A binder for this PIN domain-containing protein from Alphaproteobacteria faced a chemically mixed surface. The site's helices and loops placed leucines and a tryptophan, which tend to avoid water, beside acidic and basic side chains, which are costly to bury without a partner.

Target sequence: MSAAFFDTNLIVYAADTDCEAPERRDMARSLLLNRDVTVSTQVLMEVYSVLRRKLGYAPQEAADWVHTLRDETVVVPGPEDVISAIDTAHRFDISHWDGLILQAAGKAGLSLVYSEDLNHGQAYGPVTVCNPFIEDFLA

Starting minibinder, 63 residues: SVQEYRGFLSVASFFLEFLARRHRKAKAAGEKRRARSVKEILDHAQRAYGYFQRMLAIAIAAQ

Co-folded model of the target and the binder:
């Protein structure tokens, strides 16, 4: 399977202990198992925060997720990448945090981002967003 | 609680499978540092899984 960039909520659904959305959990887990995973330092920090503050993870268990994802492909933005992300956010009328997700995927040379929050099927320059929870994406 | 331990065991089961696949991939690729890093996390996760299993058993017996 080809590589894709994983936005924070994909990881969070896979790690959800209450499982009120089992179809989303199962889809997110399948994608993580079967695709080459790329994330960014932004996604790593957001994952830690959500696991700790919303899902009740103890510090060590949340840190284990971050340490595991650290060993995948991780995009590390520099100052010029932040400026580019701000420009992207302005041009597409999206948040600067979403602009940074798209910029990170582009920097990694990826054409595909899995995200719940961006418009499904929309191209943002060289990157297309897929919301796997709206339609059945099997690789 | 029983429900909380069941939830963490479900996630831990997936997490162990994810790590096991990454460990096998790193070993097959000859990536010794990555394989060691993943193995350390896997070993910790396996001990945590055992802990949650024992805590679940205790919680059920206390009902």
């Amino acid at each position: 399977m080809s590589a894709a960039f994983f936005d924070t909520n994909l990881i969070v659904y896979a790690a959800d202990t209450d499982c009120e959305a089992p179809e989303r959990r199962d889809m997110a887990r399948s994608l993580l198992l079967n695709r080459d995973v790329t994330v960014s330092t932004q996604v790593l920090m957001e994952v830690y925060s959500v696991l700790r503050r919303k899902l009740g993870y103890a510090p060590q268990e949340a840190a284990d997720w971050v340490h595991t994802l650290r060993d995948e492909t991780v995009v590390v933005p520099g100052p010029e990448d932040v400026i580019s992300a701000i420009d992207t956010a302005h041009r597409f009328d999206i948040s600067h945090w979403d602009g940074l997700i798209l910029q990170a995927a582009g920097k990694a040379g990826l054409s595909l981002v899995y995200s719940e929050d961006l418009n499904h099927g929309q191209a943002y320059g060289p990157v297309t967003v897929c919301n796997p929870f709206i339609e059945d994406f099997l690789a | 609680s029983v429900q909380e331990y069941r939830g963490f065991l479900s996630v831990a089961s997936f997490f162990l499978e994810f790590l096991a696949r990454r460990h096998r991939k790193a070993k097959a690729a000859g990536e010794k540092r990555r394989a060691r890093s993943v193995k350390e996390i896997l070993d910790h996760a396996q001990r945590a899984y055992g802990y949650f299993q024992r805590m679940l058993a205790i919680a059920i017996a206390a009902q």

All structures and binding effects here were computed, not measured, and may be mistaken. Each set of changes was made to the best binder so far, called the working design, and judged against it.

## Design 1: positions 25 and 34

The binder's changes were Lys25 to Tyr in helix 1 and Arg34 to Lys in helix 2. Lys25 had formed a salt bridge with target Asp36, and Arg34 a hydrogen bond to the backbone of target Asp71.

The pair was computed to be neutral and was not kept. Lys34 preserved the hydrogen bond, while Tyr25 only grazed target Met1, suggesting that the salt bridge was dispensable.

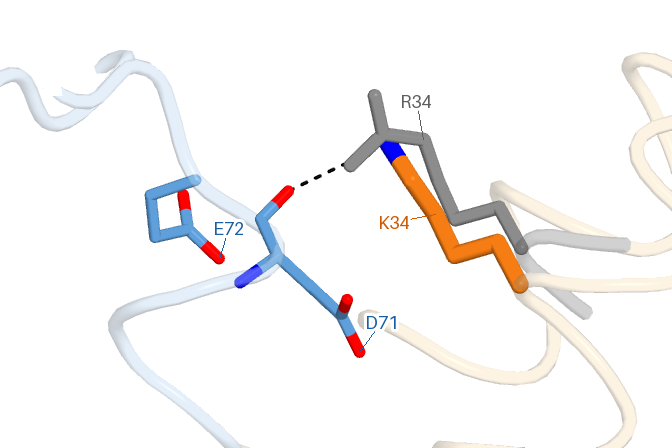
Arg34 to Lys near target Asp71 and Glu72, with the old side chain gray, the new one orange and target residues blue. Only one of the repeated predictions is pictured each time, with dashes for its possible hydrogen bonds; only those that persist from model to model count as bonds in the text.

## Design 2: positions 7 and 14

Gly7 to Gln and Phe14 to Val both altered helix 1. Gly7 had brushed target Thr17, while Phe14 lay against target Ala14, Arg29, Leu32, Leu33 and Trp65.

The calculation strongly disfavored this design and gave no reliable bound structure. Valine probably could not fill the ring's space, although the glutamine may have contributed.

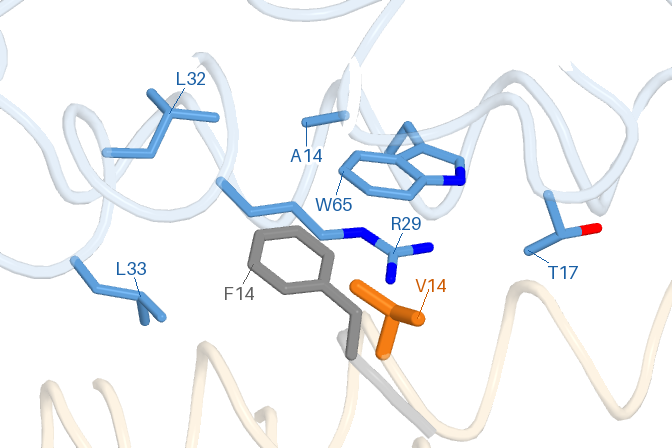
Phe14 to Val among target Arg29, Leu32, Leu33 and Trp65.

## Design 3: positions 25 and 45

Lys25 to Gln replaced the partner of target Asp36, and Ala45 to Met lengthened a helix 2 residue that had no consistent target contact.

The changes were expected to help, and both entered the working design. Gln25 made no lasting contact, but Met45 reached target Trp65, possibly burying more nonpolar surface. Contacts along helix 1 shifted too, leaving the cause uncertain.

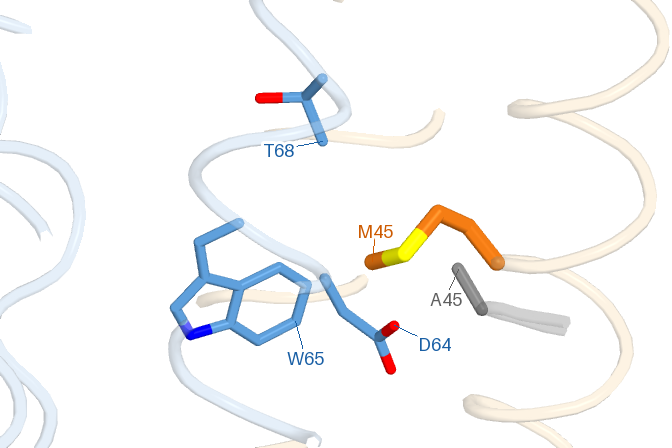
Ala45 to Met near target Asp64, Trp65 and Thr68.

## Design 4: positions 7 and 11

Gly7 to Leu came with Val11 to Glu. Gly7 had sat at the edge of target Thr17, and Val11 against target Ala15, Thr17 and Trp65.

The result was computed to be highly unfavorable. The binder could not be placed with confidence, perhaps because a charge had entered a largely nonpolar patch, though leucine's bulk could also have mattered.

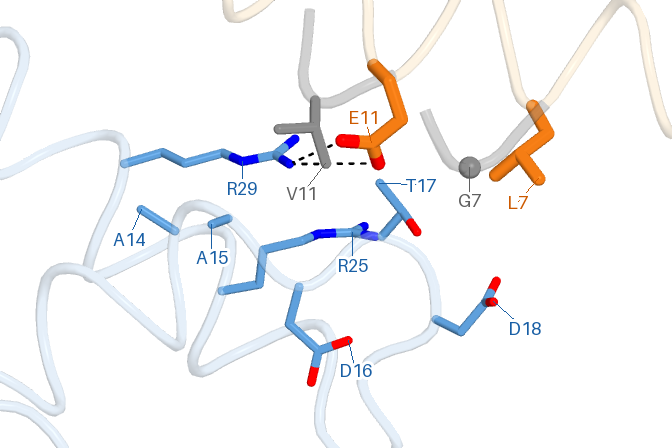
Val11 to Glu and Gly7 to Leu near target Ala15, Thr17 and Arg29.

## Design 5: positions 8 and 41

Each helix took one change, Phe8 to Lys and Ile41 to Thr. Phe8 had rested on target Glu61 and Trp65, and Ile41 on target His67 and Arg70.

The calculation favored the pair, which was carried forward. Lys8 formed a salt bridge with target Glu61, while Thr41 made only light contacts. Polar side chains plausibly suited these charged surroundings better, but neither change was tested alone.

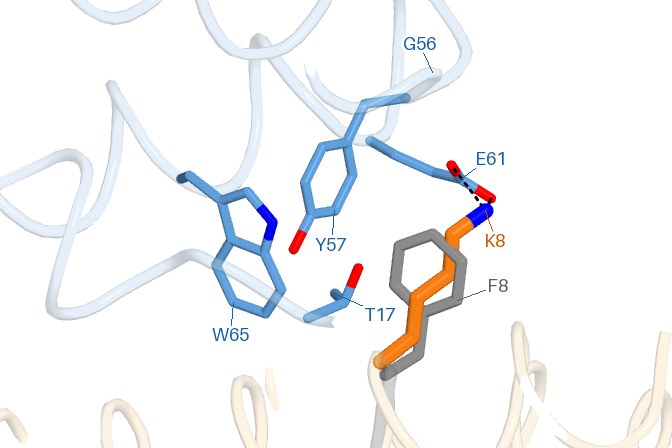
Phe8 to Lys beside target Tyr57, Glu61 and Trp65.

## Design 6: positions 18 and 21

Phe18 to Ala and Arg21 to Gln shortened two helix 1 residues. Phe18 had covered target Leu32, Leu33, Leu69 and Glu72, and Arg21 had hydrogen-bonded to target Asn34 and the Leu33 backbone.

This was expected to hurt greatly. Gln21 retained the backbone bond, but Ala18 scarcely reached target Leu33. Lost hydrophobic packing was the likeliest cause.

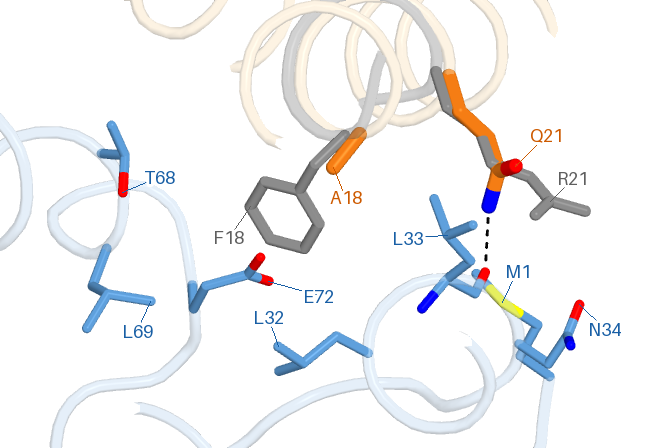
Phe18 to Ala and Arg21 to Gln near target Leu32, Leu33, Asn34 and Glu72.

## Design 7: positions 15 and 52

Phe15 to Leu in helix 1 accompanied Phe52 to Trp in helix 2. Phe15 had contacted target Ala15, Trp65 and Thr68, and Phe52 target Glu61.

Computed to be highly favorable, this became the working design. Leu15 still met target Trp65 and Thr68, and Trp52 stayed on Glu61. Binder Phe14 and Phe18 regained target Trp65 and Thr68, respectively, and binder Arg34 formed a salt bridge with target Glu72, although some other contacts lapsed. The smaller leucine may have let its neighbors settle, but its effect was inseparable from the tryptophan's.

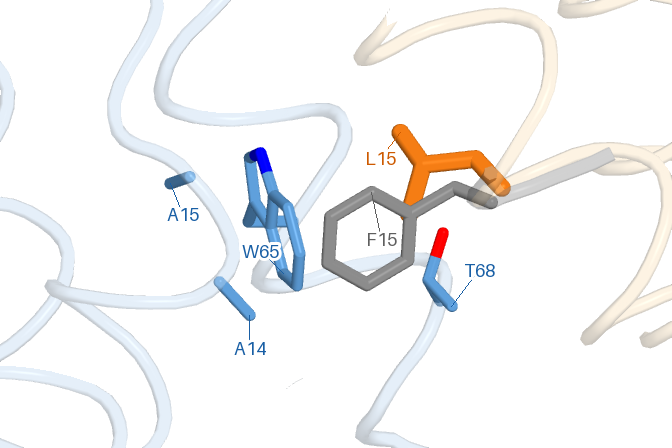
Phe15 to Leu beside target Ala15, Trp65 and Thr68.

## Design 8: positions 10 and 45

The changes were Ser10 to Asp and Met45 to Ile. Ser10 had hydrogen-bonded to target Arg29, and Met45 by now lay on target Asp64.

The calculation showed no clear preference, so the working design stood. Ile45 kept the same partner, and Asp10 made a salt bridge with target Arg29. Surface ion pairs often barely repay the cost of displacing water, which may have applied here.

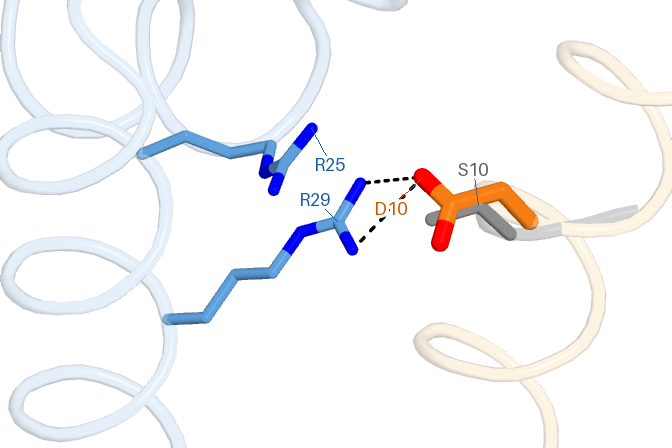
Ser10 to Asp near target Arg25 and Arg29.

## Design 9: positions 17 and 18

Glu17 to Asp and Phe18 to Leu trimmed neighbors that both touched target Leu33. Phe18 had also met target Leu32, Thr68 and Glu72.

Little difference was expected, and neither change was retained. Asp17 only skimmed target Leu33, but Leu18 still pressed against it, apparently supplying enough nonpolar bulk where alanine had not.

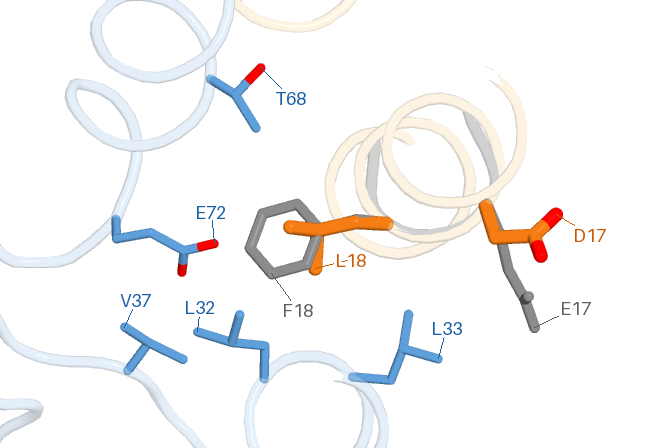
Phe18 to Leu and Glu17 to Asp near target Leu32, Leu33 and Thr68.

## Design 10: positions 21 and 37

Arg21 to Leu and Ser37 to Arg replaced residues that had hydrogen-bonded to target Asn34 and Asp71, respectively.

The design was computed to be about equivalent and was set aside. Leu21 hardly touched the target. Arg37 paired with target Asp71 but also approached target Arg70, so attraction and repulsion may have canceled.

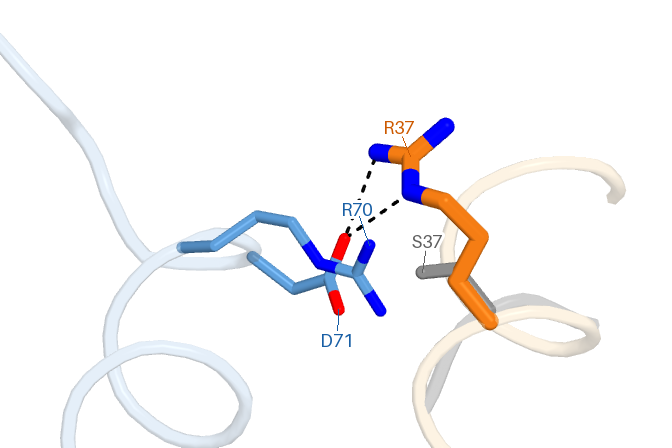
Ser37 to Arg beside target Arg70 and Asp71.

## Design 11: positions 14 and 18

Phe14 to Leu and Phe18 to Asp replaced both rings that had covered target Leu32 and Leu33.

The pair was strongly disfavored by the calculation, and no dependable binding arrangement emerged. Shrinking one hydrophobic side chain and making its neighbor charged probably dismantled the center of the interface.

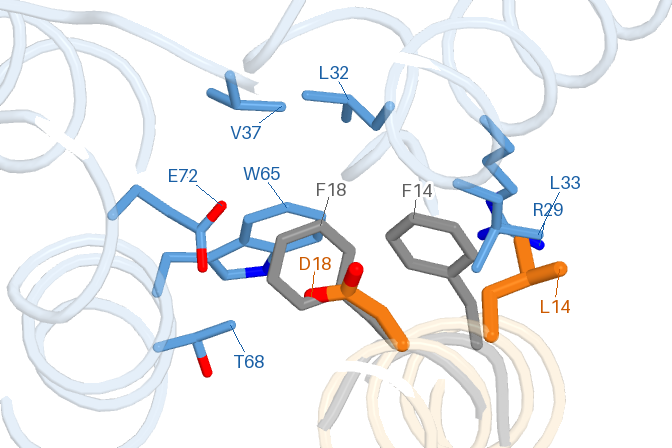
Phe18 to Asp and Phe14 to Leu, laid onto the earlier design's pose, near target Leu32, Leu33 and Trp65.

## Design 12: positions 11 and 21

Val11 to Thr was combined with Arg21 to Val. Val11 had touched target Ala15 and Trp65, and Arg21 target Leu33 and Asn34.

These were expected neither to help nor to hurt, and were not adopted. Thr11, similar to valine in shape, stayed on target Trp65. Val21 had no stable partner, again suggesting that the arginine added little.

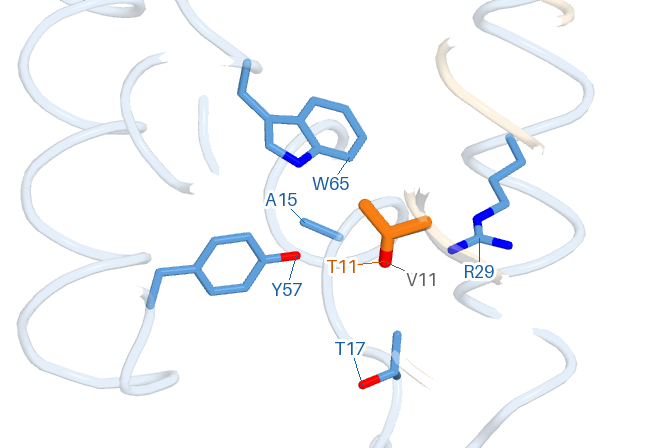
Val11 to Thr near target Ala15, Thr17 and Trp65.

## Design 13: positions 8 and 10

Lys8 to Ile and Ser10 to Trp replaced the polar partners of target Glu61 and Arg29, respectively.

The exchange was computed to be unfavorable. Ile8 just reached target Thr17, while Trp10 lay on target Cys19 and Arg25. The new packing apparently did not make up for the lost salt bridge and hydrogen bond.

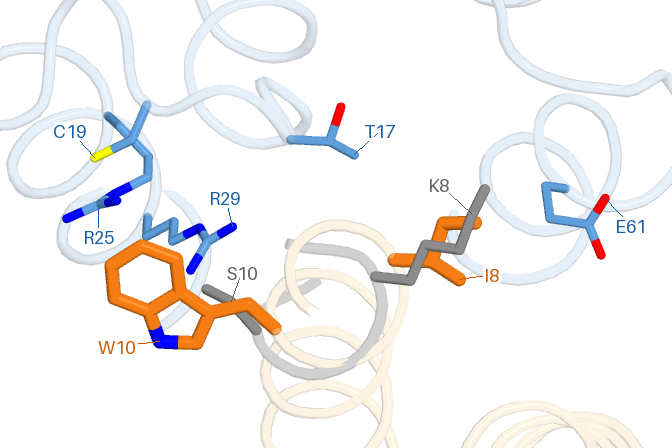
Ser10 to Trp and Lys8 to Ile near target Cys19, Arg25, Arg29 and Glu61.

## Design 14: positions 11 and 15

Val11 to Glu and Leu15 to Asp put acids at two positions that had leaned on target Trp65.

This design was expected to hurt binding. Glu11 hydrogen-bonded to target Tyr57 and Trp65, and Asp15 remained against that tryptophan. Those bonds probably could not offset the cost of partly burying the charges.

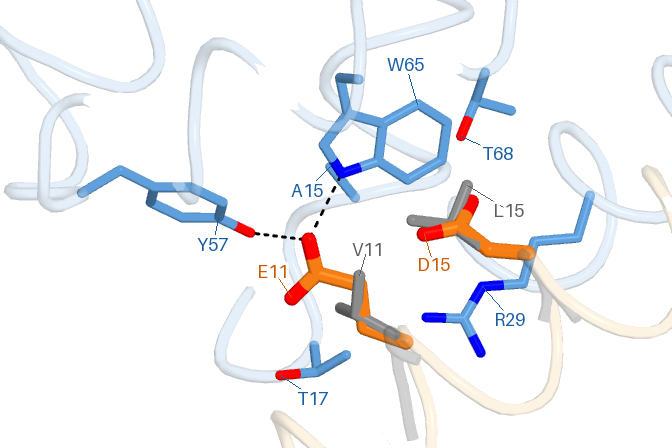
Val11 to Glu and Leu15 to Asp near target Tyr57, Trp65 and Thr68.

## Design 15: positions 7 and 18

Gly7 to Met accompanied Phe18 to Tyr. Gly7 had lightly met target Thr17, and Phe18 had spanned target Leu32, Leu33, Thr68 and Glu72.

The computed effect was roughly neutral, leaving the working design unchanged. Met7 rested on target Thr17, and Tyr18 kept the ring's contacts while hydrogen-bonding to target Glu72. That bond may merely have replaced one to water.

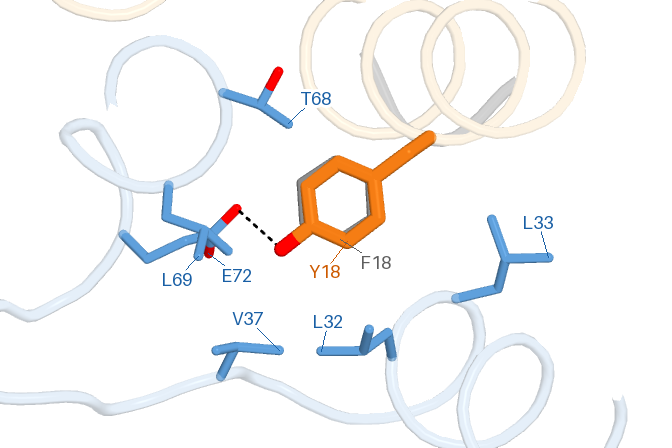
Phe18 to Tyr among target Leu32, Leu33, Thr68 and Glu72.

## Design 16: positions 7 and 41

Gly7 to His enlarged the residue near target Thr17, and Thr41 to Leu the one resting on target His67.

The calculation disfavored the pair. His7 found no regular partner, and Leu41 touched target His67 and Thr68. These contacts did not explain the decline.

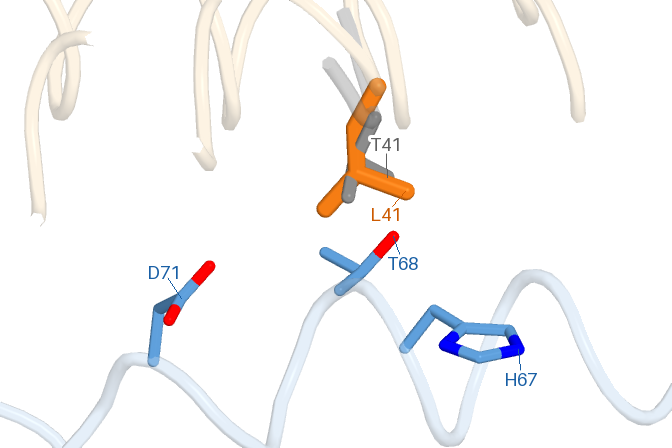
Thr41 to Leu near target His67, Thr68 and Asp71.

## What the predictions favored

Design 7 was the best overall, with predicted binding far better than the start. It carried Phe8 to Lys, Phe15 to Leu, Lys25 to Gln, Ile41 to Thr, Ala45 to Met and Phe52 to Trp.

Final sequence: SVQEYRGKLSVASFLLEFLARRHRQAKAAGEKRRARSVKETLDHMQRAYGYWQRMLAIAIAAQ

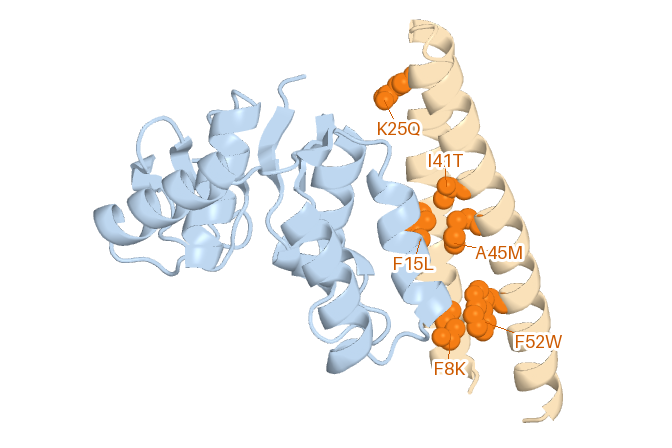
The final complex, with the target pale blue, the binder pale orange and side chains that differ from the start as orange spheres.

The predictions favored a nonpolar stripe of binder Val11, Phe14, Leu15 and Phe18 across target Leu32, Leu33, Trp65 and Thr68. Position 18 accepted phenylalanine, tyrosine or leucine, and position 11 valine or threonine, whereas both designs lacking Phe14 fared much worse.

Around that stripe, the best model paired binder Lys8 with target Glu61, Ser10 with target Arg29, and Arg22 and Arg34 with target Glu72. Helix 2 set Thr41, Met45 and Trp52 against target His67, Asp64 and Glu61, respectively. Binder positions 21 and 25 appeared permissive.

Because changes came in pairs, these individual preferences remained inferences. Taken together, the predictions argued against acids in the stripe, small side chains at positions 14 and 18, and trading the polar residues at 8, 10 and 41 for hydrophobic bulk.